The target is a DUF5340 domain-containing protein from Cyanobacteriota, possibly a single domain of it, with the sequence: MNPLPLPSHVHYELLLQLLERQTLPASDRNPLLRDQVRQLVVTLRKALAQQKQIEATCEQAQNQVDYRWSLNSDLITEIPRVLPRKPS

The starting design is a 94-residue minibinder: SPNLTPEQFRRLLLEEFTAIAKAFVWARRLGLSREIIRELSIKALKDMAKMFKNYGVELDEEILSIGLKYVEKAVEEGLSPEEAAERYYREITN

The predicted pose of the binder on its target:
């Protein structure tokens, strides 16, 4: 079974760092914007939690996860699989 | 024995590391602190190592520390992400 491609947890953390450290302070004097940015932060944290649930399901099913950074993901699917020889 | 040929390893490493370095150059340009970038870079390199382990390749702590050095060169010293990846590959395979 091919590994499931997923973002790295760091992809979520980079977006959260930008929002929390820059966007949220920049919105502080507009309560509507601040609330909208806070909701976006909440939504991203929920999305990361959902990805962690997917990873837990993969672990139970013994399906590996490939954390992907490259948009050229077809390279991995083009790599021939060379299975190890049986142990003697 | 790894599941990757040397050329497959080279291509995968260069592509994945270039993407990581680009992400942190972007993060620095947007104003994330050097401390946060270093912390997240270590985590990103460990995630890359987990991916390589699926193909029978172990990237040990020394190899990952070299990776961190080249991420920091791209972020702090203006080395392009592509050149950082090429130097990383050459250093860990020599």

The site combines a helical face of the target, including V10, E13, L14, Q17 and L18, with a strand and loop running from Q64 through W69 and S70, and extends to L75 and I79. The binder covers it mainly with helices 1 and 2. All structures here are computed, and every effect reflects how a model rates the predicted interface rather than a measurement. Each step makes one or more replacements in the working design, the best one found up to that point.

## Step 1: R11E, N54K and K69R

Binder R11 rests against target L75, while N54 hydrogen bonds to target Q64, D66 and the backbone of V65. Binder K69, in helix 3, has no consistent contact with the target. Together, the replacements are predicted to weaken binding greatly and are discarded.

The variant cannot be placed reliably on the target. Reversing the charge at position 11 or losing the amide at position 54 could be responsible, but their effects cannot be separated.

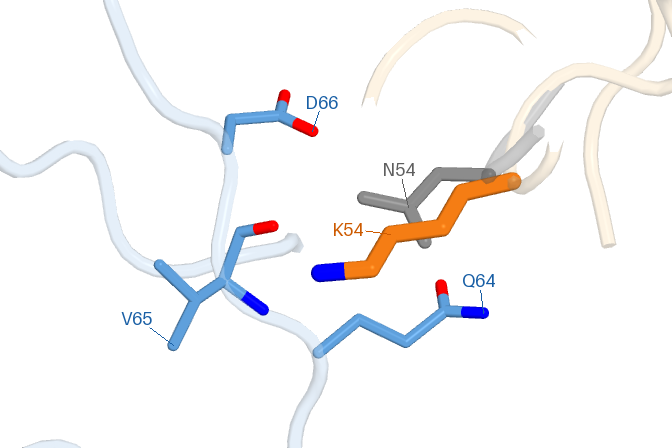
N54K near target Q64, V65 and D66, with the variant laid onto the earlier pose, the old side chain in gray, the new one in orange and target residues in blue. Here and below, any dashes link polar atoms that lie close in one sampled model; some don't hold up in repeat predictions, and the text doesn't count them.

## Step 2: A27K

A27, in binder helix 1, only grazes target L14. With lysine there, the design comes out far behind in the prediction, so alanine stays.

No dependable binding mode emerges. A long, charged side chain is probably hard to accommodate beside the leucines of the target helix.

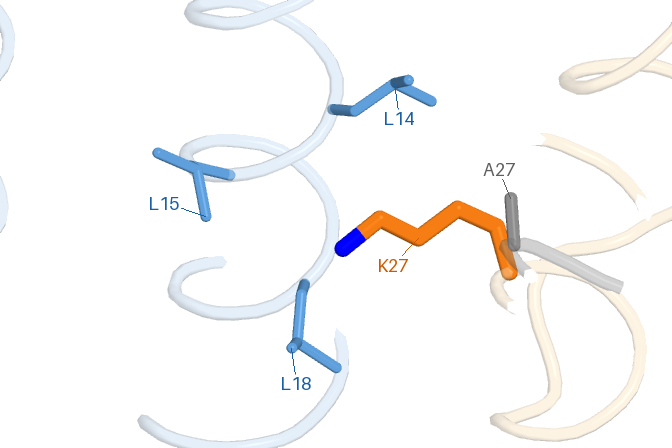
A27K beside target L14, L15 and L18.

## Step 3: A23W

One turn earlier in helix 1, binder A23 touches target W69. Tryptophan at this position is predicted to strengthen binding, and the variant becomes the working design.

W23 keeps the contact with target W69 and also reaches H11 and L14. The large indole ring appears to fill space between the target's helix and loop, burying surface that a methyl group leaves uncovered.

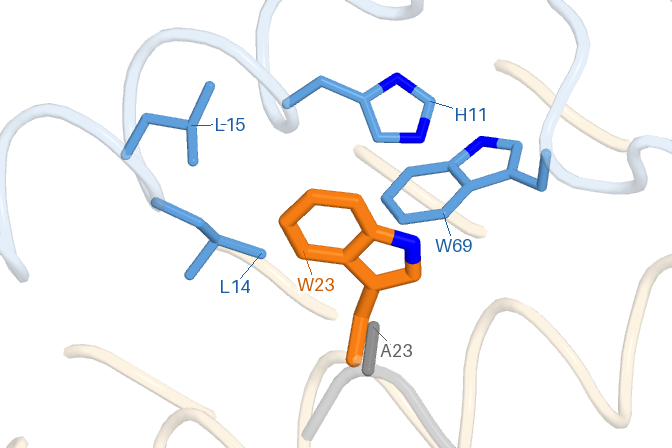
A23W among target H11, L14, L15 and W69.

## Step 4: E15Q

In the working design, E15 of helix 1 lies against target N72 and L75. Glutamine preserves its shape while removing its charge. Predicted affinity is essentially unchanged, and the replacement is not adopted.

Q15 contacts target S70 and hydrogen bonds to the backbone of N72, apparently an even trade for the earlier contacts.

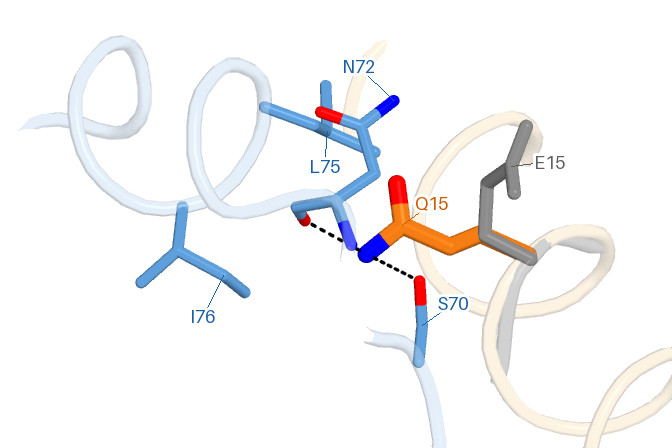
E15Q with target S70, N72, L75 and I76.

## Step 5: A44K

Binder A44, in helix 2, sits against target W69. Its replacement by lysine is predicted to diminish binding sharply, and the working design keeps alanine.

The model finds no convincing arrangement of the complex. Helix 2 probably approaches the target too closely here to admit a long side chain with a charge that needs water.

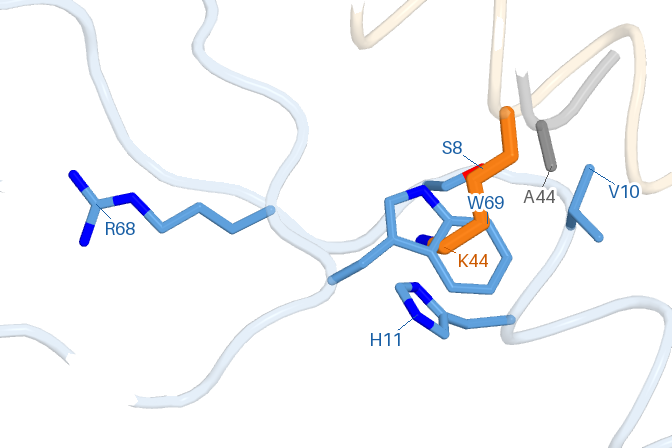
A44K, laid onto the earlier pose, with target S8, V10, H11, R68 and W69.

## Step 6: E16D

E16, in binder helix 1, lies along target W69 and S70 and hydrogen bonds to their backbone. Aspartate carries the same charge on a shorter side chain. The two designs come out about level in the prediction, and E16 remains.

D16 still touches target W69 but loses the hydrogen bonds. This suggests that those bonds are dispensable, at least while the position stays acidic.

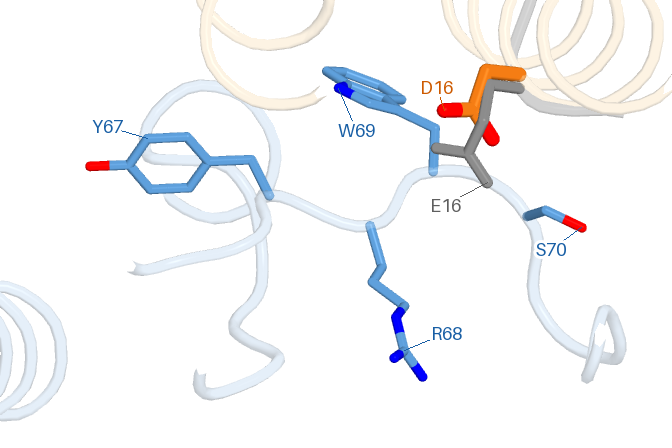
E16D next to target Y67, R68, W69 and S70.

## Step 7: P2L, A19I and W23F

Binder P2, in the N-terminal loop, brushes target V82. In helix 1, A19 contacts target W69 and S70, and W23 contacts target H11, L14 and W69. Predicted affinity decreases steeply with the three replacements, and none is kept.

The predicted complex is too uncertain to assign contacts. Isoleucine may crowd the target loop, and phenylalanine may fill less space than tryptophan, but no single replacement can be blamed.

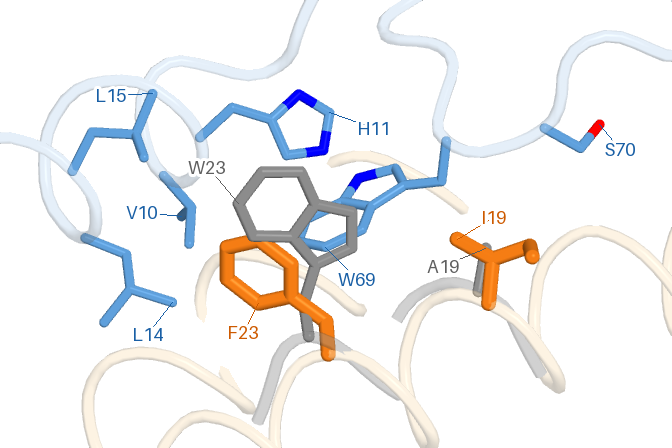
W23F and A19I with target V10, H11, L14, L15, W69 and S70.

## Step 8: E15K, A44I and E58D

Binder E15 touches target N72 and L75, A44 touches target W69, and the binder's loop residue E58 has no regular partner on the target. This combination falls far behind in the prediction and is dropped.

Again there is no reliable pose. Crowding at position 44 would agree with the result for A44K, although the charge reversal at position 15 may also contribute.

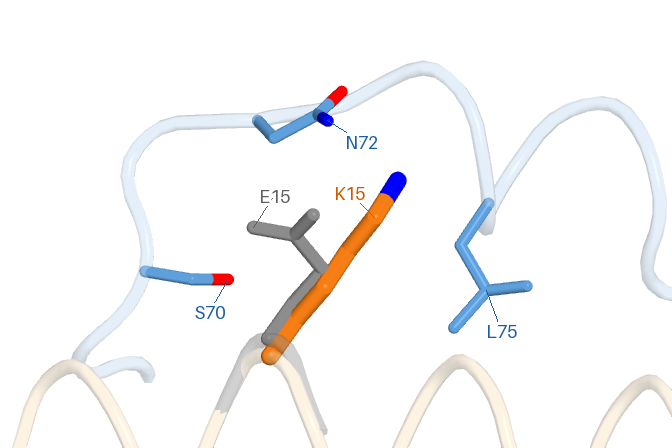
E15K near target S70, N72 and L75.

## Step 9: A19S

This replacement adds a hydroxyl to binder A19, which faces target W69 and S70. It is predicted to boost binding and joins W23 in the working design.

S19 stays in contact with target W69 and gains a hydrogen bond to its backbone. Serine seems small enough for the close fit while offering a polar partner to the loop's main chain.

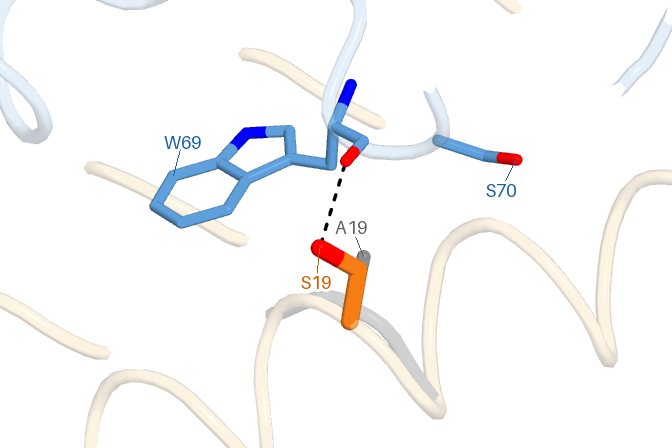
A19S facing target W69 and S70.

## Step 10: E15Q

With S19 in place, binder E15 hydrogen bonds to target S73, giving glutamine a different setting from that of step 4. The replacement makes no appreciable difference to predicted binding and is set aside.

Q15 leans on target N72 instead, and binder D47 gains contact with target S8. These changes may simply offset the lost hydrogen bond.

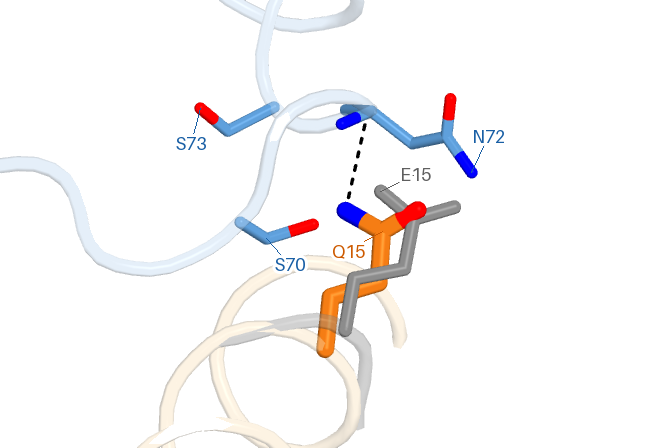
E15Q alongside target S70, N72 and S73.

## Step 11: N94Q

N94 is the binder's C-terminal residue and makes no lasting contact with the target. Predicted affinity holds steady with glutamine, and the working design is unchanged.

Q94 does not engage the target either, as expected for a conservative replacement away from the interface.

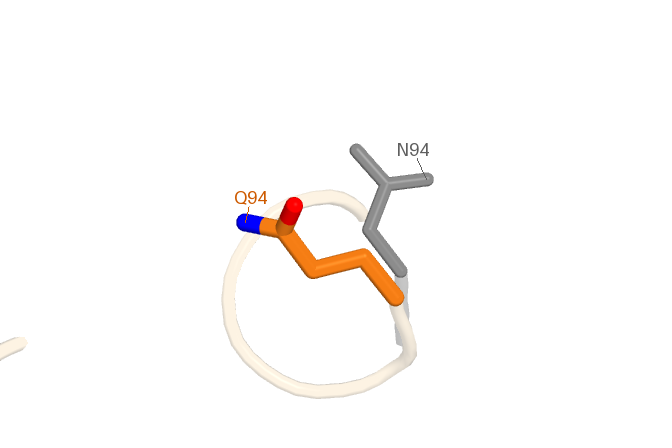
N94Q, with no target residue close enough to be drawn.

## Step 12: E15Q, S41A and Y88F

Of these binder residues, only E15 consistently engages the target, through its hydrogen bond to S73. S41 belongs to binder helix 2 and Y88 to helix 4. The variant comes out ahead in the prediction, and all three replacements enter the working design.

Q15 contacts target S70 and hydrogen bonds to the backbone of N72. Elsewhere, binder D47 gains contact with target S8, and binder N54 with target P3. Since E15Q alone is neutral, the gain probably involves S41A, Y88F or an interplay among the replacements. A change in the binder's internal packing is possible, but the contacts do not establish the cause.

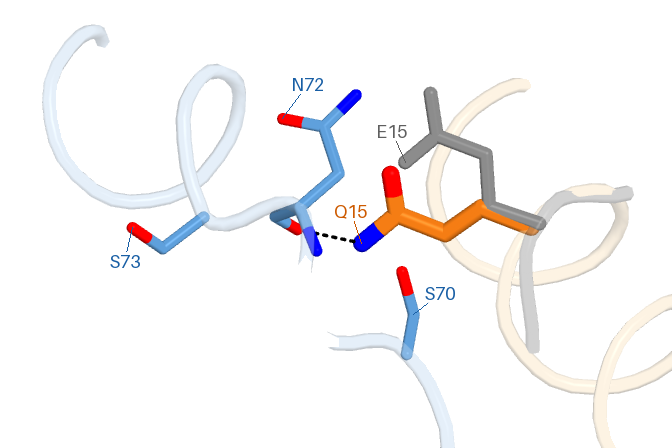
E15Q with target S70, N72 and S73.

## Step 13: L40V

Binder L40, in helix 2, lies against target E13 and L14. Valine is predicted to weaken binding, so leucine is retained.

V40 touches the same target residues and V10 as well, so lost partners do not explain the result. The shorter, beta-branched side chain may fit less snugly, and it is generally less favorable in a helix.

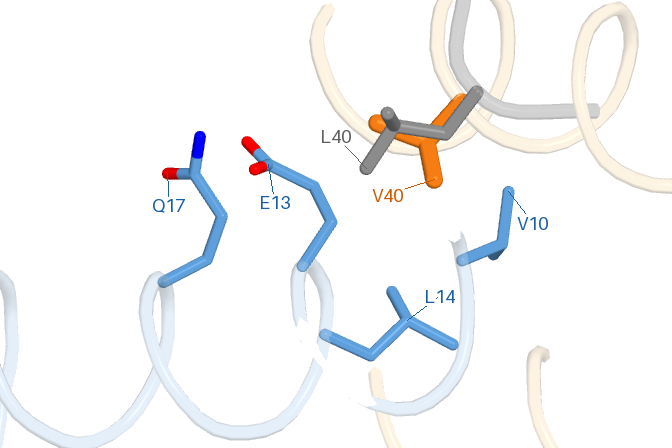
L40V against target V10, E13, L14 and Q17.

## Step 14: N54L

N54, in binder helix 2, touches target P3 and Q64 and hydrogen bonds to Q64, D66 and the backbone of V65. Predicted affinity decreases with leucine, which is not carried forward.

L54 contacts target P3, Q64 and D66, but its side chain cannot form hydrogen bonds. Binder M51 and Y55 also lose their packing against target D66. This polar stretch of the target appears to favor an amide over a hydrocarbon of similar size.

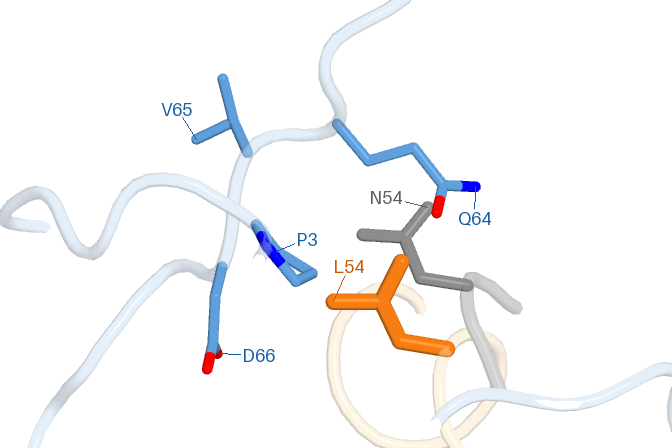
N54L beside target P3, Q64, V65 and D66.

## Step 15: S19V

Binder S19 rests on target W69 and hydrogen bonds to its backbone. The valine variant comes out behind in the prediction, leaving serine in place.

V19 touches target W69 and S70 without the hydrogen bond, and binder E16 loses its packing against W69. Both the missing hydroxyl and the added bulk probably count, consistent with the gain from A19S and the loss in the combination containing A19I.

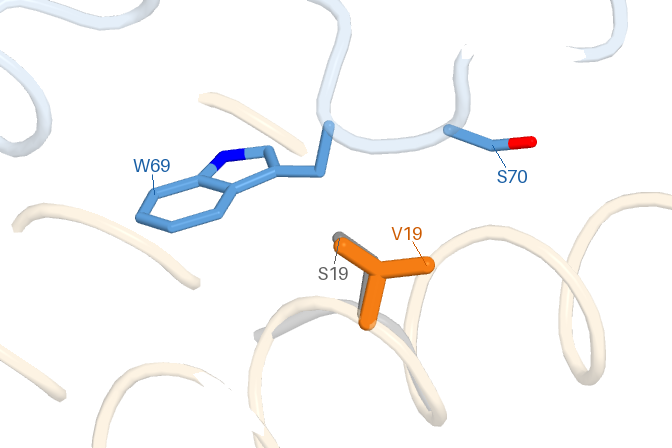
S19V next to target W69 and S70.

## Step 16: E16Q

Binder E16 contacts target W69 and S70 and hydrogen bonds to the backbone of both. Glutamine has the same reach but no charge. The replacement is predicted to diminish binding greatly and is rejected.

The binder shifts on the target, and Q16 keeps only the bond to the W69 backbone. Binder Q15 loses its contacts with target S70 and N72, and binder Y55 its packing against target D66. Because aspartate is tolerated here in step 6 even without the hydrogen bonds, negative charge seems to matter more than length.

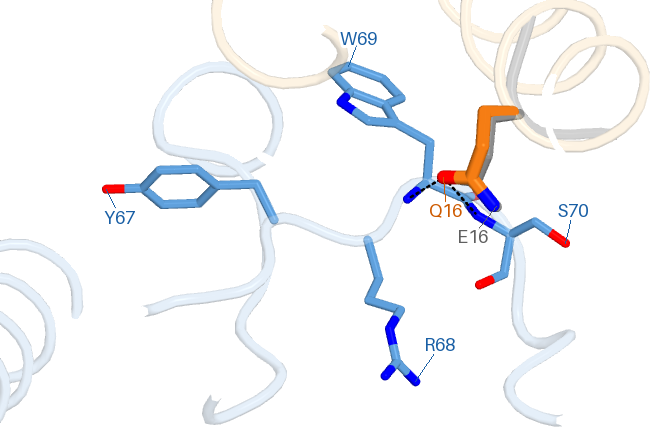
E16Q with target Y67, R68, W69 and S70, the old binder laid onto the new pose.

## The resulting design

The best design comes from step 12 and carries E15Q, A19S, A23W, S41A and Y88F. It comes out far ahead of the starting design in the prediction, with a confidently modelled interface.

Its sequence is: SPNLTPEQFRRLLLQEFTSIAKWFVWARRLGLSREIIRELAIKALKDMAKMFKNYGVELDEEILSIGLKYVEKAVEEGLSPEEAAERFYREITN

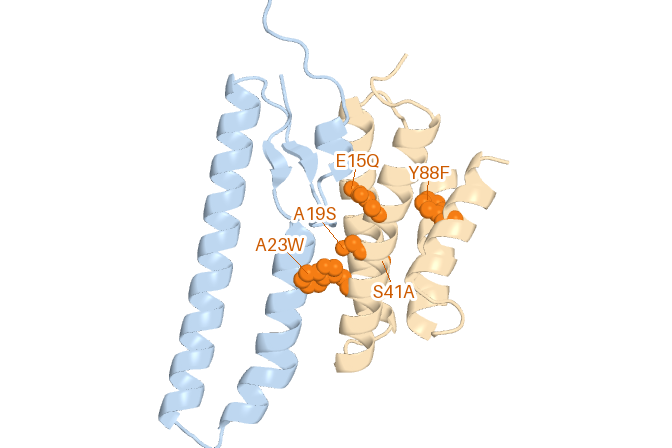
The whole final complex, with the target in pale blue, the binder in pale orange and the side chains that differ from the start as orange spheres.

The predictions favor a binder that surrounds target W69 and covers the neighboring helix. On binder helix 1, this means tryptophan at position 23 to span target H11, L14, L15 and W69, serine at 19 to bond to the W69 backbone, and an acidic residue at 16. Position 15 accepts glutamate or glutamine. On helix 2, the preferred residues are leucine at 40 against target E13 and L14, alanine at 44 against target V10 and W69, and asparagine at 54 for hydrogen bonds to target Q64, V65 and D66.

The predictions argue against lysine in place of the small residues at binder positions 27 and 44, valine at 19 or 40, leucine at 54, and removal of the negative charge at 16.